The target was a probable acetyltransferase from Parvibaculaceae.

Target sequence: MFRAHINQNLCFLMVDATDTPIGFAICGVLDRALHLYELAIVPEHGGKGLGKALIEKVCAESKLRGLDAVTLSTFTDVAWNGPFYERVGFHSLDDDELSPGLHLVKNHEADIGLTHRCIMRREIK

Starting minibinder: RKYPYLTEEQIEKILKIHREHLIRQFGEAGYGNEEEVKERIEKYEERDISELIKALKSALKRIKSQ

Folding the sequences together gives this model.
Amino acid sequence: MFRAHINQNLCFLMVDATDTPIGFAICGVLDRALHLYELAIVPEHGGKGLGKALIEKVCAESKLRGLDAVTLSTFTDVAWNGPFYERVGFHSLDDDELSPGLHLVKNHEADIGLTHRCIMRREIK
Amino acid sequence: RKYPYLTEEQIEKILKIHREHLIRQFGEAGYGNEEEVKERIEKYEERDISELIKALKSALKRIKSQ
Repeated sequence: MFRAHINQNLCFLMVDATDTPIGFAICGVLDRALHLYELAIVPEHGGKGLGKALIEKVCAESKLRGLDAVTLSTFTDVAWNGPFYERVGFHSLDDDELSPGLHLVKNHEADIGLTHRCIMRREIK
Repeated sequence: RKYPYLTEEQIEKILKIHREHLIRQFGEAGYGNEEEVKERIEKYEERDISELIKALKSALKRIKSQ
């Protein structure tokens, strides 16, 4: 299983005032980082800083756990993904910067037919 | 109760959010029209849905949007 290298998965569920799910983040420990596997916000709540709020919760959790970073994988060809993650403090990694777990992520993505993916990393201070 | 903070309704809404997100991301990444993207997502999604549900059940933190 792709996630067999992860000790524990965490989910952050964002809800509105009526307790209705409007977004979520799923992450897990990968090497010395918390890897963000999924981040999604319903489109009608887009552009309101909710994705950033979820990422800040993930970053706070990474810090609480004594980890070094938050990492993620995203499509390079989706125009808003890169600029968004850069604005919230992520930078792209070259292949020679990938930890062993991140190589496994890229290998899995290739195995299921995903192309034009890059890994990004935000340092935890 | 197995999952007192997640109802079937909430799980269905979360799965809908996940599917719509994948359709948009795959479509914008150039994987085809809506029908082609939905078909590709169905091939990958069966296991991903199971893993999403597992992650939701294992460690969940609620965040209010306000």

All structures and binding effects described here were predicted by computation rather than measured.

The first trial applied His21Asp + Glu28Ala to the starting design, the initial reference. In the binder's first helix, His21 hydrogen-bonded to the backbone of target Leu39 and touched Ala40, while Glu28 rested against target Val78. Modeling suggested that, upon these swaps, the binder lost affinity. No reliable bound arrangement emerged, and neither swap could be blamed individually.

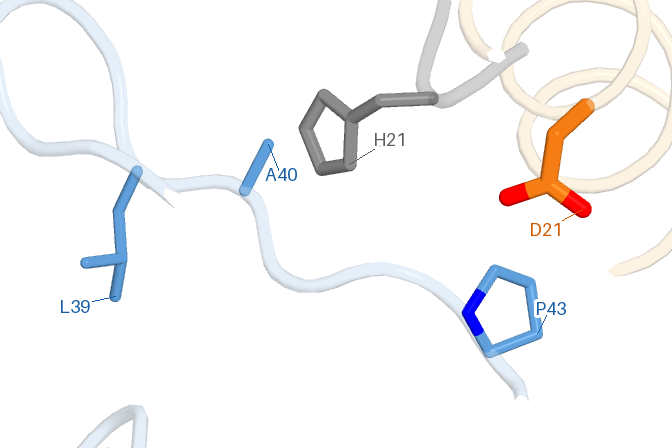
His21Asp, overlaid on the reference pose, with the old side chain gray, the new one orange, and target Leu39, Ala40 and Pro43 blue. Throughout, dashed lines are the polar contacts of just the one model drawn; only those that persist from model to model count as bonds in the text.

Lys54Arg changed a second-helix residue that had no lasting contact with the target. The swap left predicted affinity about unchanged and was not kept. Arginine preserved the charge and likewise found no steady partner.

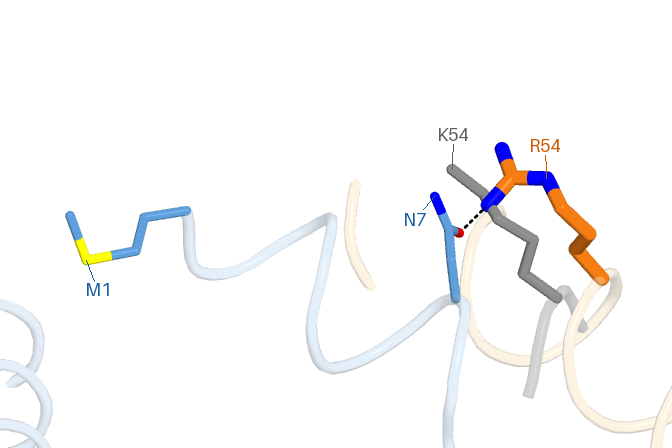
Lys54Arg, with target Met1 and Asn7.

Next came Ala29Met + Ser65Asn. First-helix Ala29 touched target Phe75, while Ser65, in the binder's tail, touched target Met14 and Leu50 and hydrogen-bonded to Val15. Carrying both swaps, the binder was predicted to bind worse than the reference. It could not be placed with confidence, so contacts offered no explanation.

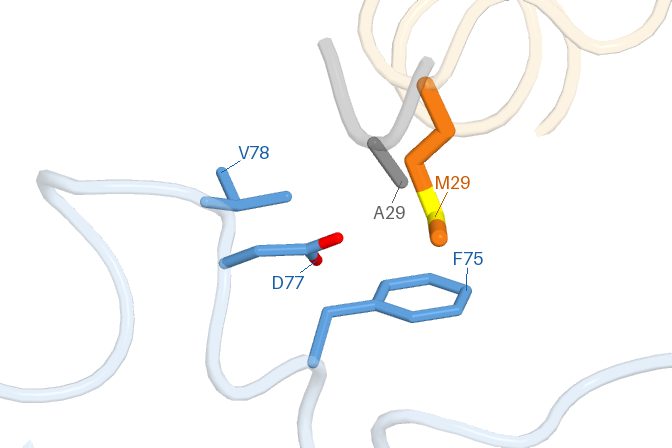
Ala29Met, with target Phe75, Asp77 and Val78.

Arg62Phe replaced a residue in the binder's strand that formed a salt bridge with target Asp19. Modeling suggested a gain in affinity, and this variant became the reference. Phe62 lay against target Leu13 and Val15, while binder Lys64 took over the salt bridge. The gain probably came from covering a hydrophobic patch while still giving Asp19 a partner.

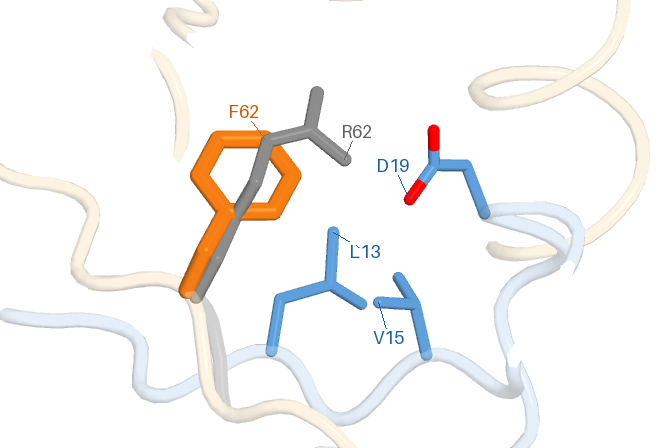
Arg62Phe, with target Leu13, Val15 and Asp19.

The following trial was Glu51Arg + Ile63Asn. Second-helix Glu51 only grazed target Asn9, whereas Ile63 contacted target Phe12, Met14 and Lys57 and paired with the backbone of Leu13 and Val15. Together the swaps lowered predicted affinity and were dropped. The binder shifted, Arg51 reached target Tyr37, and Asn63 held no steady contact. Polar asparagine plausibly suited that largely hydrophobic surface poorly, although it was not tested alone.

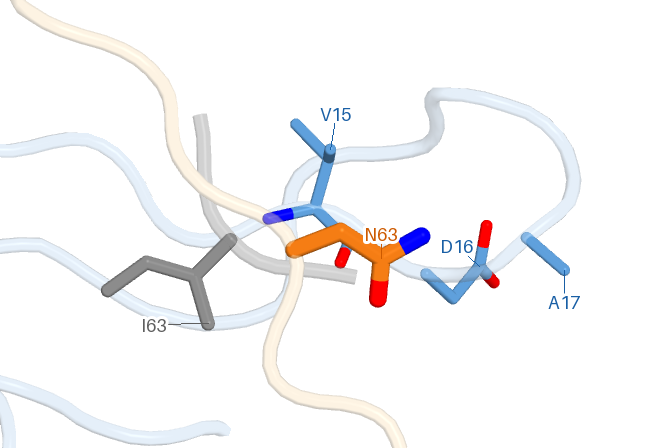
Ile63Asn, with the old binder overlaid on the new pose, and target Val15, Asp16 and Ala17.

Ala29Met + Lys43Arg changed the alanine beside target Phe75 and a second-helix lysine without a steady target partner. Carrying the pair, the binder was expected to bind far worse than the reference. Arg43 remained unengaged, and Met29 touched target Phe75 and Asp77. Binder Tyr31 lost contact with Phe75, and binder His21 lost its bond to target Leu39, suggesting that the larger side chain disturbed its surroundings.

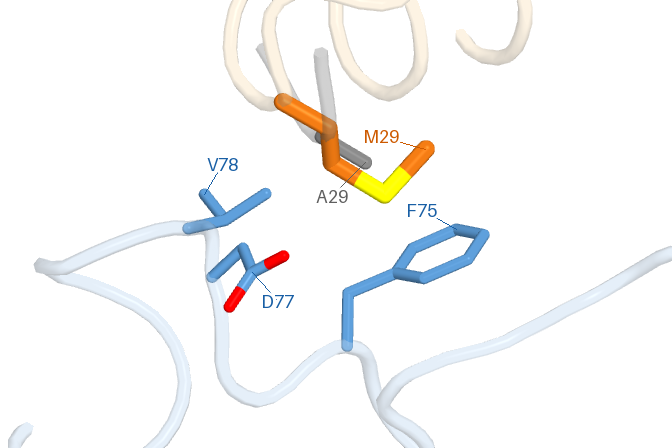
Ala29Met, with target Phe75, Asp77 and Val78.

Glu51Arg was then tried alone, replacing the glutamate that brushed target Asn9. Modeling suggested that the binder roughly retained its affinity, and the reference stood. Arg51 leaned on target Asn9 and Tyr37, but binder Asp48 came close to target Glu38. Repulsion between those acids may have offset the added contact.

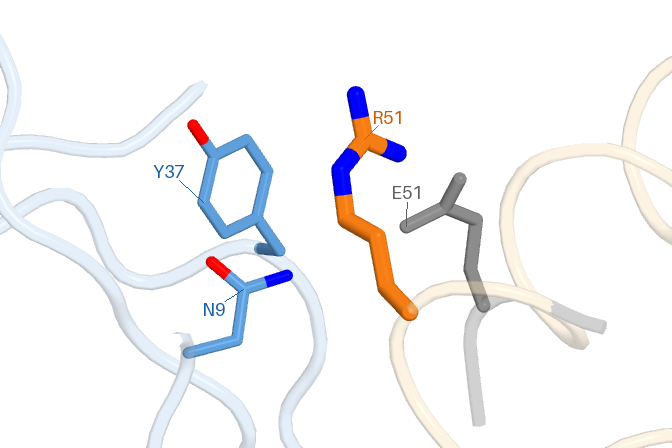
Glu51Arg, with target Asn9 and Tyr37.

Lys43Arg + Lys64Pro changed the unengaged helix lysine and the tail lysine that touched target Val15 and bridged to Asp19. The pair raised predicted affinity greatly, giving a new reference. Arg43 still had no steady partner, while Pro64 settled against target Met14 and Leu50. The binder's strand now paired with the target backbone through Leu60 and Phe62, where the starting design had used Lys61 and Ile63. Proline, nonpolar and conformationally restricted, may have favored this alignment, although neither swap was tested alone.

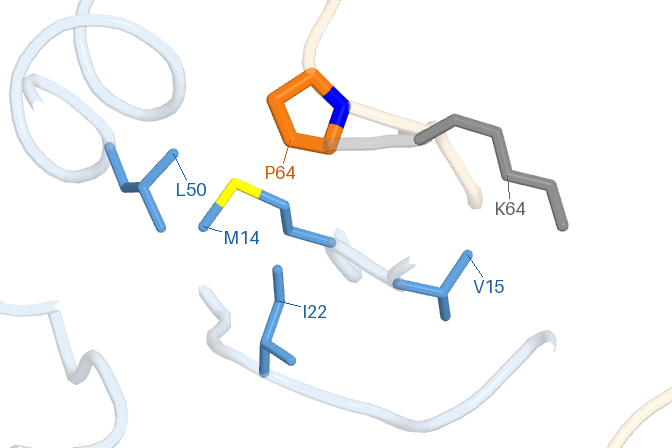
Lys64Pro, with the old binder overlaid on the new pose, and target Met14, Val15, Ile22 and Leu50.

Gln25Met altered a first-helix residue that touched target Phe75 and hydrogen-bonded to Asn81. Carrying it, the binder was predicted to bind like the reference, which was retained. Met25 lost the hydrogen bond but contacted target Phe2 as well as Phe75, apparently an even trade.

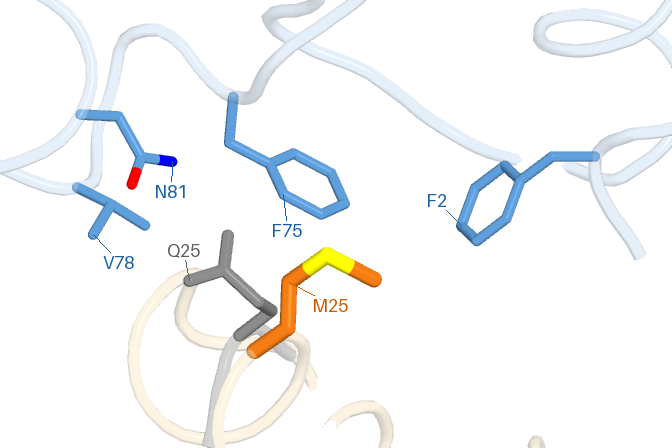
Gln25Met, with target Phe2, Phe75, Val78 and Asn81.

Ser58Asn changed the end of the second helix, where serine skimmed target Asn9 and Cys11. Modeling suggested little change in affinity, and the swap was not adopted. Asn58 merely grazed Cys11, so both small polar residues probably contributed little.

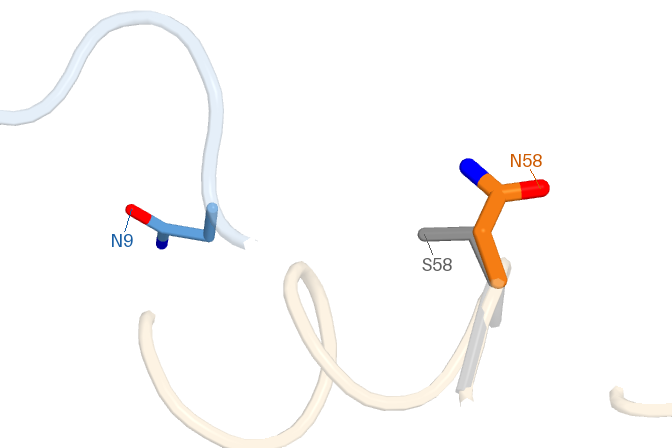
Ser58Asn, with target Asn9.

His18Phe + Glu51Arg involved both helices. His18 touched target Phe24 and hydrogen-bonded to Glu38, while Glu51 now formed a salt bridge with target Arg3. The swaps sharply lowered predicted affinity. Phe18 still touched Phe24 and Glu38 but could not supply the hydrogen bond, and Arg51 moved to target Ile26 and Tyr37. Both lost polar interactions may have mattered.

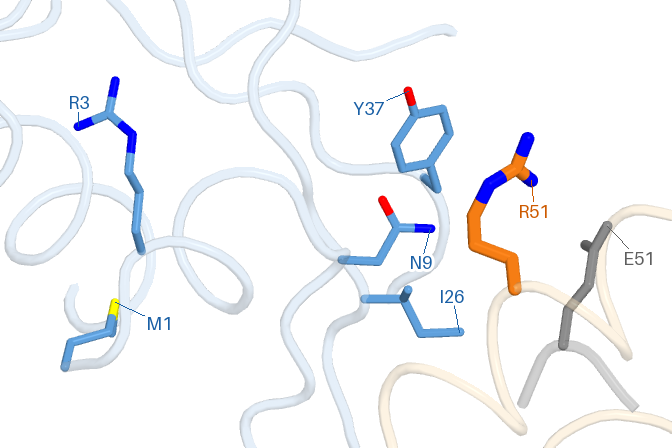
Glu51Arg, with target Arg3, Ile26 and Tyr37.

Ala29Met + Lys54Arg replaced the alanine against target Phe75 and the lysine without a steady target contact. Carrying these swaps, the binder was predicted to bind far worse than the reference. Met29 lay against target Val78 instead, Arg54 only brushed target Ile6, and binder Phe26 lost target Met1 and Phe2. Extra bulk at position 29 may have unsettled the first helix.

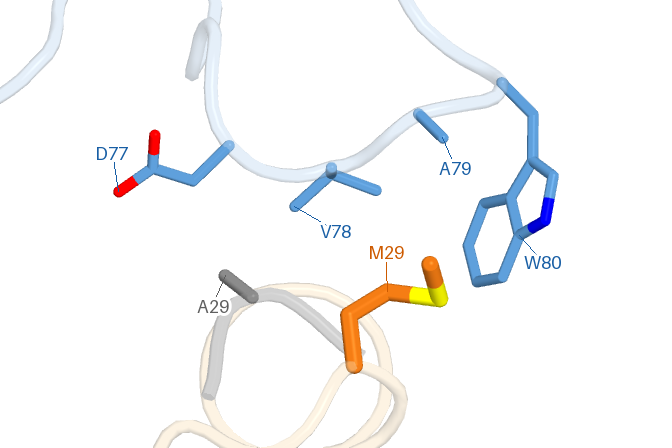
Ala29Met, with the old binder overlaid on the new pose, and target Asp77, Val78, Ala79 and Trp80.

Gln25Met + Lys61Gln followed. Gln25 engaged target Phe75 and Asn81, while Lys61, in the binder's strand, lay across target Leu13 and Val15 and formed a salt bridge with Asp19. Modeling suggested a large loss of affinity. Met25 kept only Phe75, and Gln61 scarcely reached Leu13. Because Gln25Met alone had been tolerated, Lys61Gln was the likelier cause.

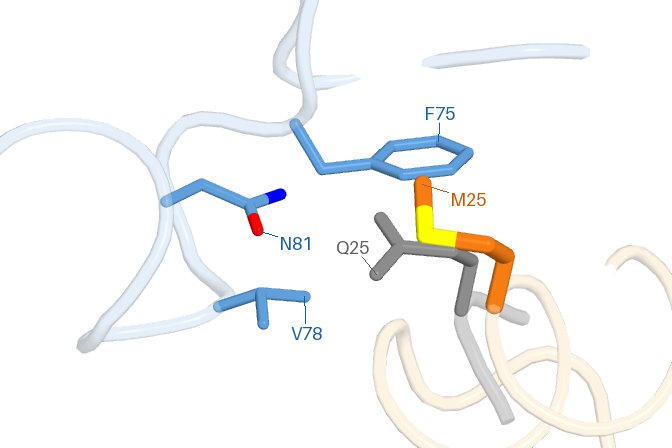
Gln25Met, with target Phe75, Val78 and Asn81.

Ala29Met was next made by itself, at the contact with target Phe75. It greatly lowered predicted affinity. Met29 touched target Phe75 and Asp77, but binder His21 lost its bond to target Leu39, and binder Leu22 and Phe26 lost target Phe2. Methionine was probably too large to fit without displacing other contacts, consistent with the predicted loss in every variant that carried it.

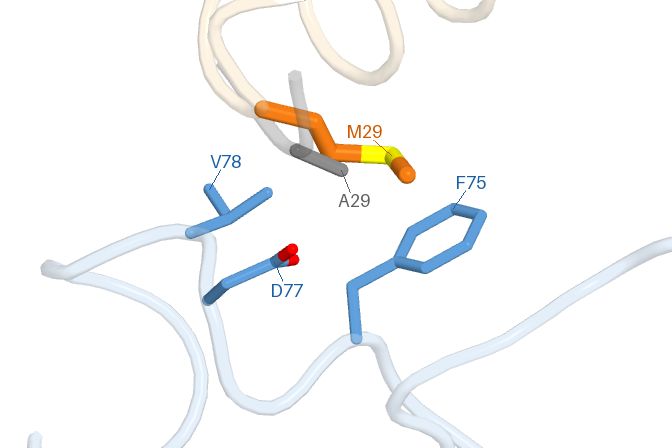
Ala29Met, with target Phe75, Asp77 and Val78.

Lys61Gln alone replaced the lysine spanning target Leu13, Val15 and Asp19. Carrying it, the binder was expected to bind far worse than the reference. Gln61 touched target Phe12 and paired with the backbone of Cys11 and Leu13, as Lys61 had in the starting design. The salt bridge disappeared, along with a hydrogen bond from binder Gln10 to Asp19. Lysine's charge had probably helped hold the newer strand alignment.

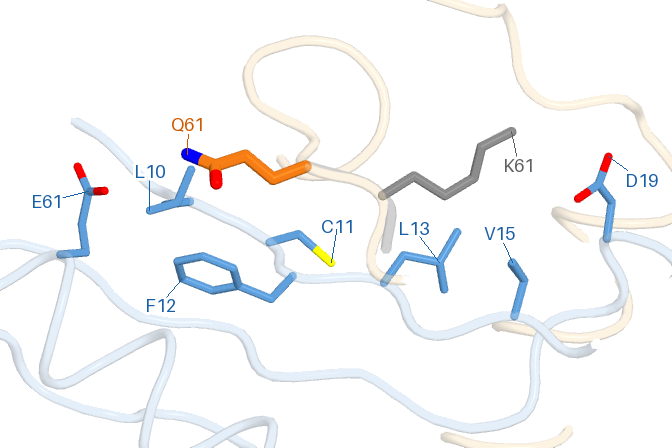
Lys61Gln, with target Cys11, Phe12, Leu13, Val15 and Asp19.

Glu51Arg was tried alone again, now replacing a glutamate paired with target Arg3. Modeling suggested that the binder lost affinity. Arg51 rested on target Ile26 and Tyr37, while the binder's first helix lost contacts with target Met1 and Phe2. The same swap had been neutral earlier, probably because Glu51 then had no salt bridge to lose.

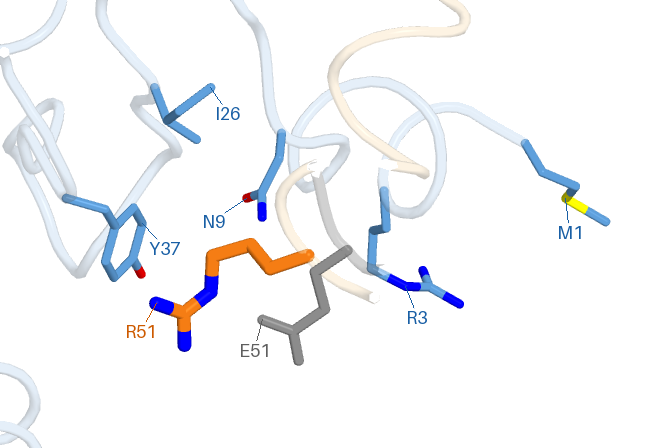
Glu51Arg, with target Met1, Arg3, Ile26 and Tyr37.

The best design overall carried Lys43Arg + Arg62Phe + Lys64Pro. Its interface was modeled with confidence, and it was predicted to bind far better than the starting design.

Final sequence: RKYPYLTEEQIEKILKIHREHLIRQFGEAGYGNEEEVKERIERYEERDISELIKALKSALKFIPSQ

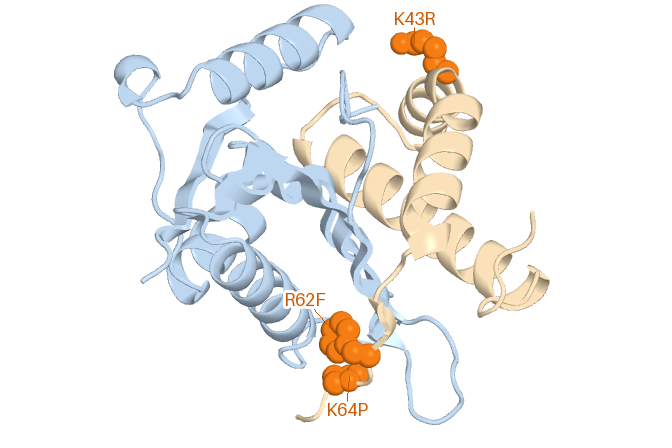
The final complex, with the target pale blue, the binder pale orange, and the side chains changed by Lys43Arg + Arg62Phe + Lys64Pro as orange spheres.

The predictions favored a binder strand paired with the backbone of target Cys11, Leu13 and Val15, with nonpolar side chains covering the adjoining surface. Binder Leu60 covered target Leu10 and Phe12, binder Phe62 covered target Leu13, Met14 and Leu54, and binder Pro64 met target Met14 and Leu50. Position 61 was better served by lysine, long and positively charged enough to pair with target Asp19, than by neutral glutamine.

Along the first helix, the favored design placed hydrophobic Ile14 and Ile17 against target Pro21 and Phe24, and hydrogen-bonding His18 and His21 against target Glu38 and the Leu39 backbone. Around target Phe75, it set a small Ala29 between aromatic Phe26 and Tyr31, and accepted either glutamine or methionine at position 25. In the second helix, the predictions preferred acidic Glu51 opposite target Arg3 and tolerated conservative swaps at 54 and 58. They disfavored methionine at 29 and the breaking of the salt bridges at 51 and 61. Less certainly, since these were tried only in pairs, they also disfavored replacing either histidine or placing asparagine at 63 or 65.